# Shaping an antibody interface against FtsK

How can an antibody grip a surface where acidic and basic side chains sit beside hydrophobic patches? Burying the patches displaces water favorably, but burying a charge without a partner is costly. This site on the Bacillus cell division protein FtsK poses that problem across both helices and loops.

Target sequence: MSWARLSDEVASEHYEEAKQFVVTLKVVNVTDLQRKFLIGYVAAAKIMERLEEACIVGRYVHGEGRKVLMNI

Starting antibody Fv: VH: QVQLVESGGGLVKPGGSLRLSCVSSGFLVSDYLMSWVRQAPGGGLEWVANILPVGSRTYYVDSVKGRFTSSRDNTKNSLFLQLNSLRAEDTGIYYCTRVGVSSYNWGQGTLVTVSS VL: DVVLTQSPLSLPVILGQPASISCRSSQSLVNSNVIPLFNWFQQRPGQSPRRLIYKVSERDSGVPERFSGSGSGTDFTLEISRVEAEDVGIYYCMQLVKGTITFGQGTKVEIK

Computed backbone of the complex, before any changes:
Amino acid sequence: MSWARLSDEVASEHYEEAKQFVVTLKVVNVTDLQRKFLIGYVAAAKIMERLEEACIVGRYVHGEGRKVLMNI
Amino acid sequence: QVQLVESGGGLVKPGGSLRLSCVSSGFLVSDYLMSWVRQAPGGGLEWVANILPVGSRTYYVDSVKGRFTSSRDNTKNSLFLQLNSLRAEDTGIYYCTRVGVSSYNWGQGTLVTVSS
Amino acid sequence: DVVLTQSPLSLPVILGQPASISCRSSQSLVNSNVIPLFNWFQQRPGQSPRRLIYKVSERDSGVPERFSGSGSGTDFTLEISRVEAEDVGIYYCMQLVKGTITFGQGTKVEIK
């Protein structure tokens, strides 16, 4: 069983809850997802990539993190 | 492969109603900002409505507020736009769009004609 | 509310020559935390629009290299380095801000 397969499954399991969680924030980082869902970095990063592609969060900005675009 | 197919356009008299549908495939409509954009004959593109990928929150251009309602049915992977109290200025092609960073998809459009 | 103002609205062009379309936003994109979801769309006669440029300057898949985008703040430009016959159509700038979408008025590109 590969790390990539496990992280894909973990990311998929948490994605819907992650959408609901993230829109309560103004700024989000991968570590916020890791702490919220008690998941590893790779799974949290995959969730973040989906959120960015869907325009729910913005790009990473060093020192500021990712702005949540749909907290209205 | 991402596809968006609009339907439900037609000829209707002022004051009438239509329900537009957008059947989607290749992605989940619940995961994206979905948008309706219209284009009057010989005119430009005008954003009409959004439905957010979180909750059911919707946004509308002022000229259609109170008359149009956007909704989503996740079990049918479909987006709907209810057009009420139609006016001649609502005439045009209505496009369903999926908003994304690395891709932005349009349907072929469905024609709405509001004429006496 | 954001307003996008395109200039010119009608652009007669000569085959093989460069062409340029400007778009001005009424609201500055100085907040670097927000990916400027600033796009350019092309609509050929009788077709649905397609995206040419996203993130101000990134070409979408399958878009020829002769198309380029630039700009920042309130001023954005679409350039065609060497106009070809298939470039006839209407070009729109577009901005997504806070879950709402705004299009420019469109620029009709025609061959002289």

Every structure and outcome here is a computational prediction, not a measurement. Numbering runs sequentially along each chain. Antibody residues carry the label VH or VL, and unlabelled residues belong to FtsK. Each mutant is built on the running best and compared with it.

## VH S30Y

Q: What does a tyrosine do at this CDR-H1 position?

A: The mutant ranks about level with the starting design and is not kept. VH Tyr30 hydrogen-bonds to Lys19 through its backbone, as the serine does, and the ring adds no contact.

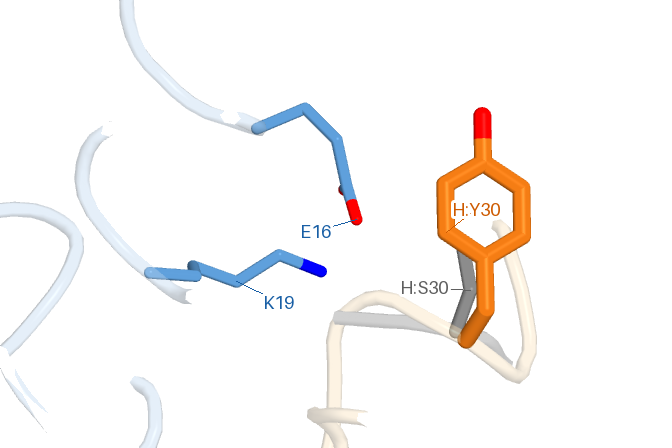
VH S30Y near Glu16 and Lys19, with the old side chain gray, the new one orange and target residues blue. Each close-up shows one of several predicted models, with close polar atoms joined by dashes; a bond that most other predictions lack is treated as absent in the text.

## VH L52P

Q: How does proline compare with leucine in CDR-H2?

A: The prediction is essentially unchanged, so the leucine stays. Both side chains rest against Met70, suggesting that a smaller nonpolar group can serve here.

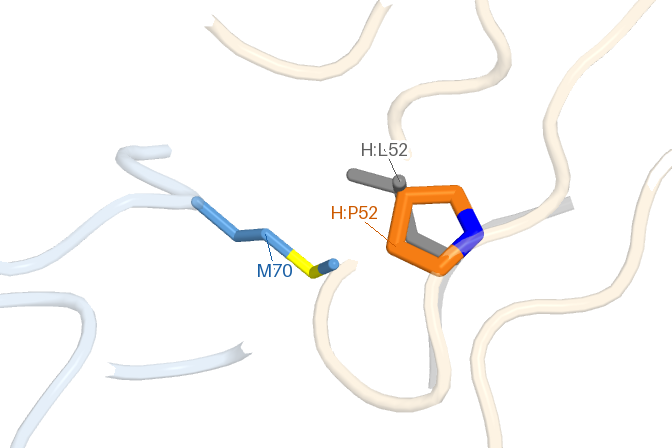
VH L52P beside Met70.

## VH S103F

Q: What follows when a CDR-H3 serine becomes aromatic?

A: The modelled interface improves, making this the running best. VH Ser103 only grazes Glu53, whereas phenylalanine lies against it, plausibly covering the glutamate's nonpolar stem. That seems to outweigh the loss of VL Ser32's backbone hydrogen bond to Arg59.

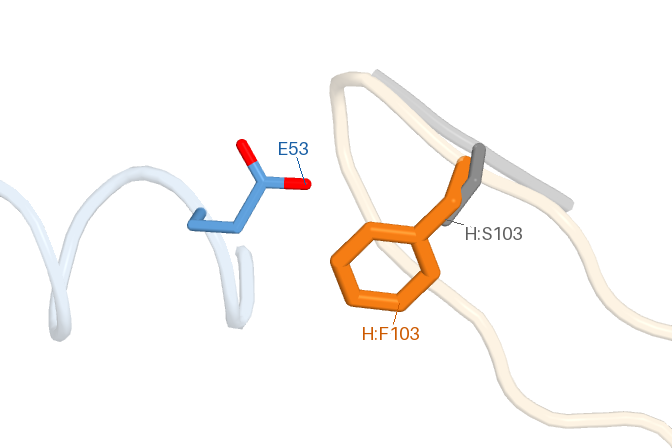
VH S103F beside Glu53.

## VL P36D

Q: How does an acid fare in place of this CDR-L1 proline?

A: It comes out ahead in the prediction and is carried forward. The proline scarcely reaches Arg59, but VL Asp36 leans against it and forms a salt bridge, apparently worth the nearby like charge of Glu52. VH Val54 also gains contact with Gln20, and VL Asn33 with Gly58.

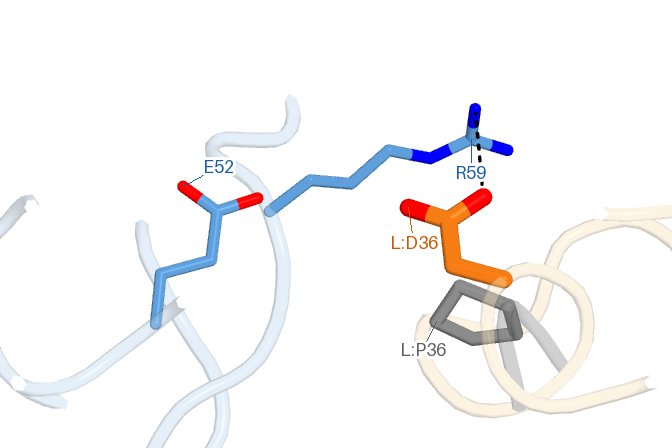
VL P36D with Glu52 and Arg59.

## VH L52F/VL D36E

Q: What if both side chains grow?

A: The mutant underperforms in silico and is dropped. VL Glu36 keeps the Arg59 salt bridge and adds a hydrogen bond to its backbone. VH Phe52 still meets Met70, and VH Arg57 and VH Tyr59 gain contacts there. However, VH Leu33 and VH Pro53 lose Met70, and VH Val101 loses a backbone hydrogen bond to Glu53. The ring may displace its neighbors, though neither substitution is tested alone.

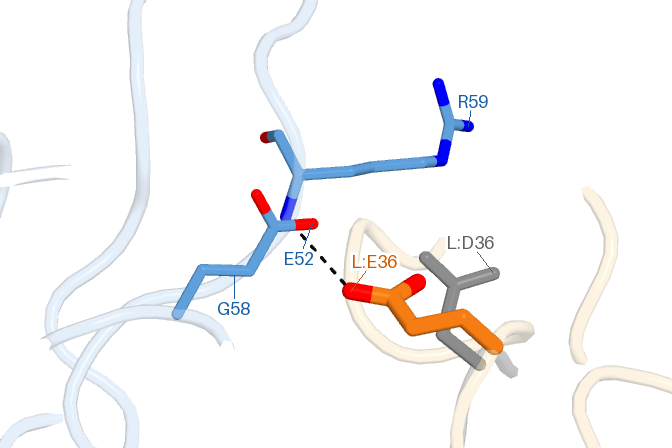
VL D36E with Glu52, Gly58 and Arg59.

## VL L37E

Q: What happens when this CDR-L1 leucine becomes an acid?

A: The modelled interface deteriorates, and the leucine is retained. It nestles against Cys55, which glutamate hardly touches, and VL Asn33 loses Gly58 too. A charged group probably suits this nonpolar spot poorly.

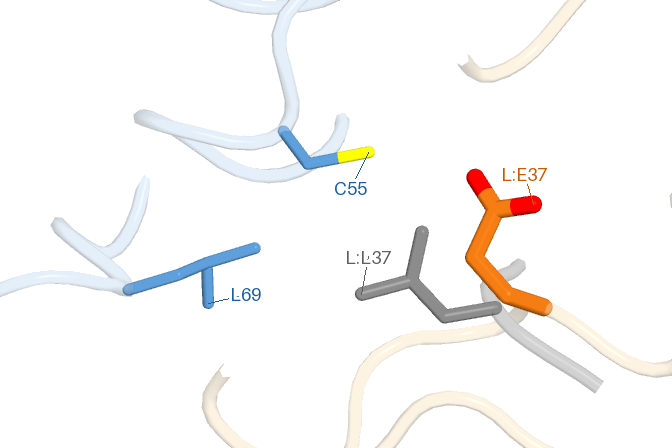
VL L37E near Cys55 and Leu69.

## VH V54W

Q: What does tryptophan do in place of this CDR-H2 valine?

A: The mutant ranks far lower and is discarded. VH Val54 fits against Lys19, Gln20 and Val23, whereas the mutant cannot be placed on the target with confidence. Crowding against the helix is a plausible cause, but the new contacts are unknown.

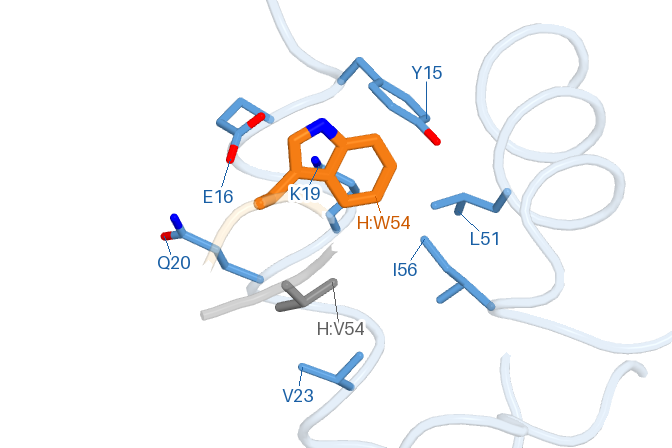
VH V54W laid onto the earlier design's pose, near Lys19, Gln20 and Val23.

## VH P53I/R57K

Q: How does CDR-H2 respond to these paired substitutions?

A: They are predicted to diminish binding sharply, and neither is kept. VH Ile53 retains Ile56 and Met70 and touches Lys19, but lacks the proline's backbone hydrogen bond to it. VH Lys57 finds no stable partner, whereas arginine reaches Ile72. VH Val101 also loses a hydrogen bond to Glu53, and VL Asn33 loses Gly58. Proline's rigidity, arginine's reach or both may matter.

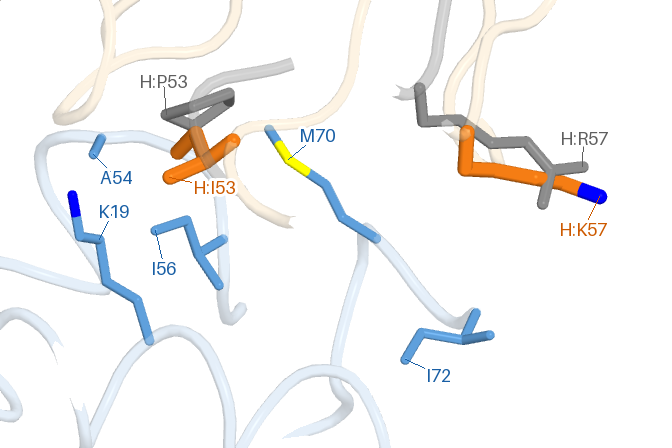
VH P53I/R57K with Lys19, Ile56, Met70 and Ile72.

## VH V54T/VL L37I

Q: What comes of two substitutions that roughly preserve size?

A: The mutant falls far behind in the prediction and is set aside. VH Thr54 keeps Lys19 but gives up Gln20 and Val23, and VH Pro53 loses its hydrogen bond to Lys19. VL Ile37 still contacts Cys55. The losses point toward threonine's polar hydroxyl, although isoleucine's different branching could contribute.

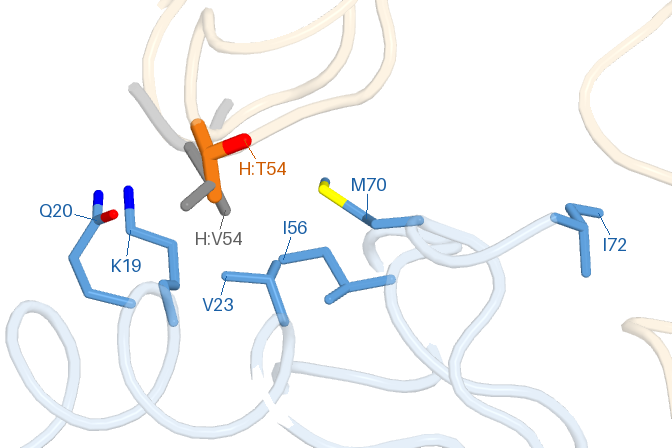
VH V54T with Lys19, Gln20 and Val23.

## VH D31K/V101R

Q: What do basic side chains bring to CDR-H1 and CDR-H3?

A: The mutant ranks lower, leaving the running best in place. VH Arg101 keeps valine's main-chain pairing with Glu53 and adds salt bridges to Glu52 and Glu53. VH Lys31, however, only brushes the target, forfeiting aspartate's salt bridges to Lys19 and Arg50. That loss may dominate, but the effects cannot be separated.

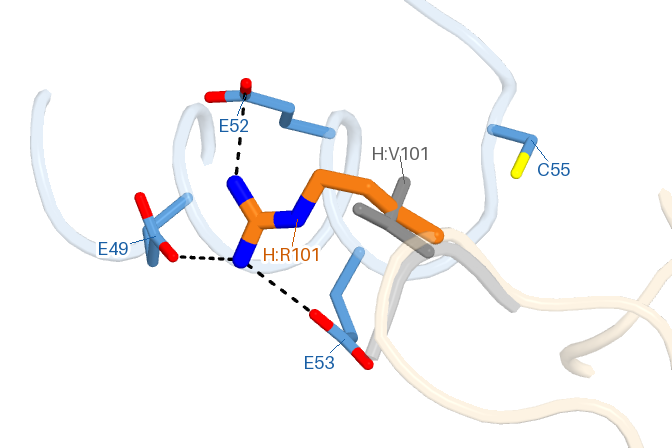
VH V101R with Glu52 and Glu53.

## VH L52D

Q: How does aspartate compare with this CDR-H2 leucine?

A: It underperforms badly in silico and is rejected. VH Asp52 still touches Met70, but VH Pro53 no longer does. Since proline is tolerated at VH position 52, the likely trouble is an unpaired charge against methionine rather than reduced size.

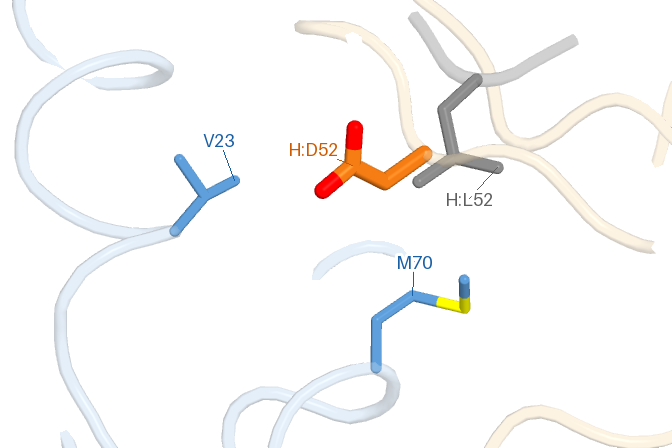
VH L52D near Val23 and Met70.

## VL N33Q

Q: What does a longer amide do in CDR-L1?

A: The ranking holds about steady, so asparagine remains. Glutamine preserves the contacts with Gly58 and Lys67 and the hydrogen bond to Arg59's backbone. It also lies against Arg59 and Val61 and bonds to Gly65's backbone. These additions do not explain the flat result.

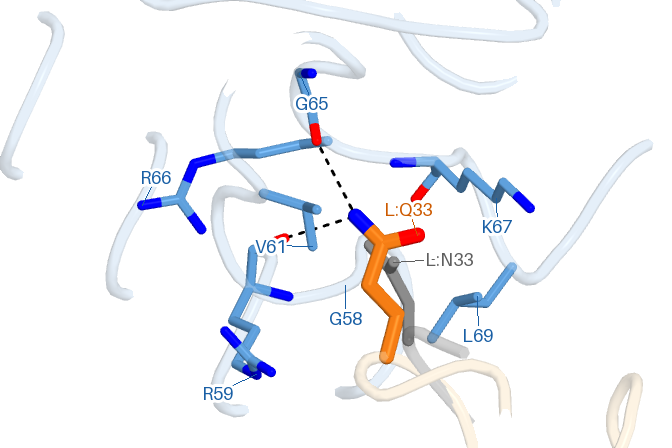
VL N33Q with Gly58, Arg59, Val61, Gly65 and Lys67.

## VL S32G/L96A

Q: What is the effect of trimming side chains in CDR-L1 and CDR-L3?

A: The modelled interface deteriorates, and both substitutions are dropped. VL Gly32, like serine, only skims Arg59, while VL Ala96 loses leucine's hold on Cys55. VL Asp36 gains a hydrogen bond to Arg59's backbone, but VH Val54 loses Gln20. Uncovering Cys55 is the likelier cost, though glycine's flexibility may contribute.

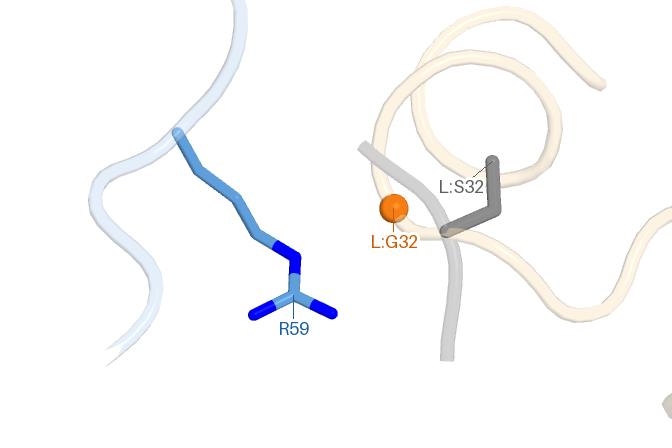
VL S32G beside Arg59.

## VH S102N

Q: How does an amide compare with a hydroxyl in CDR-H3?

A: It comes out behind in the prediction, so serine stays. Both residues hydrogen-bond to Glu53 through backbone and side chain, and asparagine also presses against it. The contacts offer no clear reason for the decline.

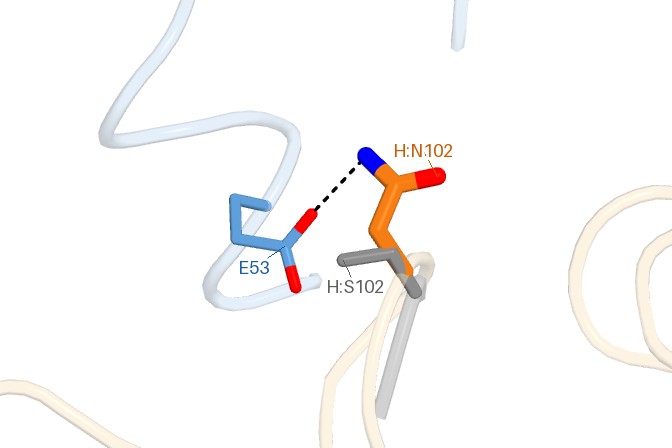
VH S102N beside Glu53.

## VL I35D

Q: What does another acid in CDR-L1 do?

A: It makes little difference in silico and is not adopted. The isoleucine is at the fringe of Arg59, and aspartate forms a salt bridge with it. VL Asp36 already pairs with this arginine, so another partner may add little.

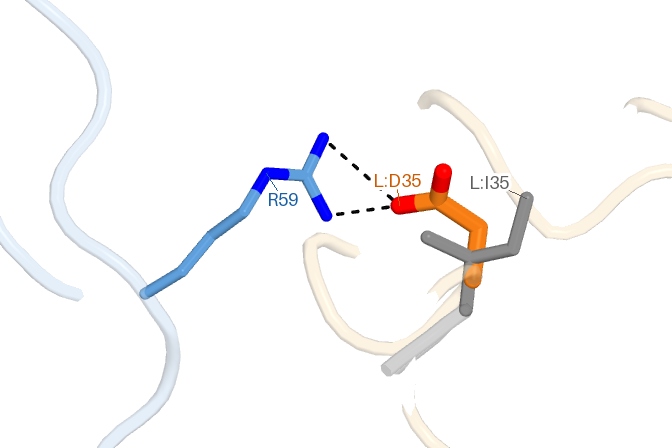
VL I35D beside Arg59.

## VL N33W

Q: What if this CDR-L1 asparagine becomes a large aromatic?

A: The mutant ranks about the same, and the running best stands. Tryptophan keeps Lys67 and reaches Leu69, but gives up Gly58 and the hydrogen bond to Arg59's backbone. Together with the glutamine result, this suggests a permissive position.

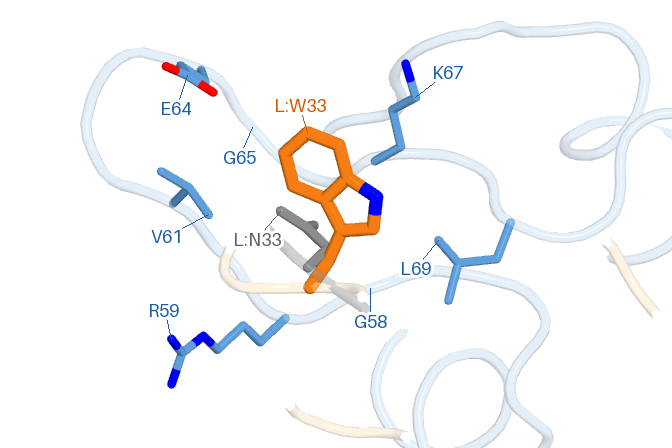
VL N33W with Gly58, Arg59, Lys67 and Leu69.

## VH S30K/VL G99F

Q: How do a CDR-H1 lysine and a CDR-L3 phenylalanine fare together?

A: The pair is predicted to boost binding and becomes the running best. VH Lys30 keeps serine's backbone hydrogen bond to Lys19 and, despite that neighbor's like charge, adds a salt bridge to Glu16. VL Phe99 covers Leu69 and Met70, where glycine merely grazes Leu69. VH Val54 loses Gln20. Either substitution, or both, could account for the gain.

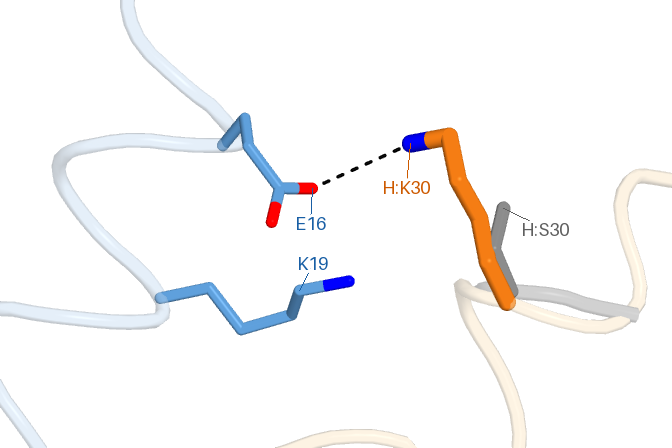
VH S30K with Glu16 and Lys19.

## The resulting design

The best design overall combines VH S30K/S103F with VL P36D/G99F. It ranks far higher than the start, and its interface is predicted with moderate confidence.

Final sequence: VH: QVQLVESGGGLVKPGGSLRLSCVSSGFLVKDYLMSWVRQAPGGGLEWVANILPVGSRTYYVDSVKGRFTSSRDNTKNSLFLQLNSLRAEDTGIYYCTRVGVSFYNWGQGTLVTVSS VL: DVVLTQSPLSLPVILGQPASISCRSSQSLVNSNVIDLFNWFQQRPGQSPRRLIYKVSERDSGVPERFSGSGSGTDFTLEISRVEAEDVGIYYCMQLVKFTITFGQGTKVEIK

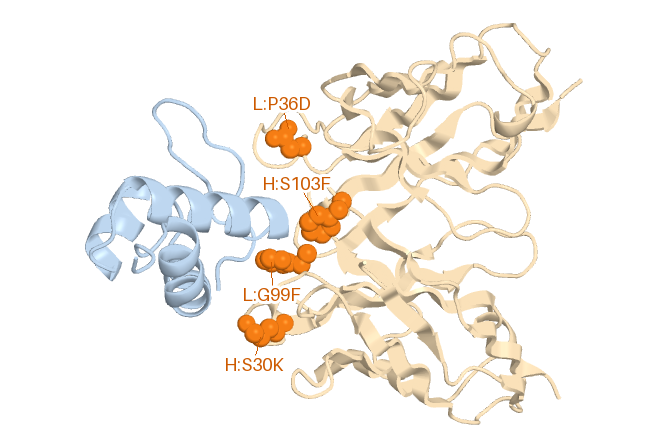
The final complex, with FtsK pale blue, the antibody pale orange and side chains that differ from the start as orange spheres.

## What this target wants from a binder

The predictions favor nonpolar cover around Val23, Ile56, Leu69 and Met70, supplied by VH Leu33, VH Leu52, VH Pro53, VH Val54 and VL Phe99. Near Cys55, they favor keeping VL Leu37 and VL Leu96. Glu53 is best served by hydrogen bonds from the VH Val101 backbone and the small VH Ser102, with VH Phe103 alongside.

Charges are favored where they have a partner: VL Asp36 with Arg59, VH Asp31 with Lys19 and Arg50, and possibly VH Lys30 with Glu16. VL positions 33 and 35 appear more forgiving.

The predictions argue against acids at VH position 52 or VL position 37, a bulky ring at VH position 54 and asparagine at VH position 102. Less certainly, they discourage a polar group at VH position 54, changing VH Pro53 and VH Arg57 together, or shortening VL Leu96. Extra contacts alone do not ensure a better modelled interface.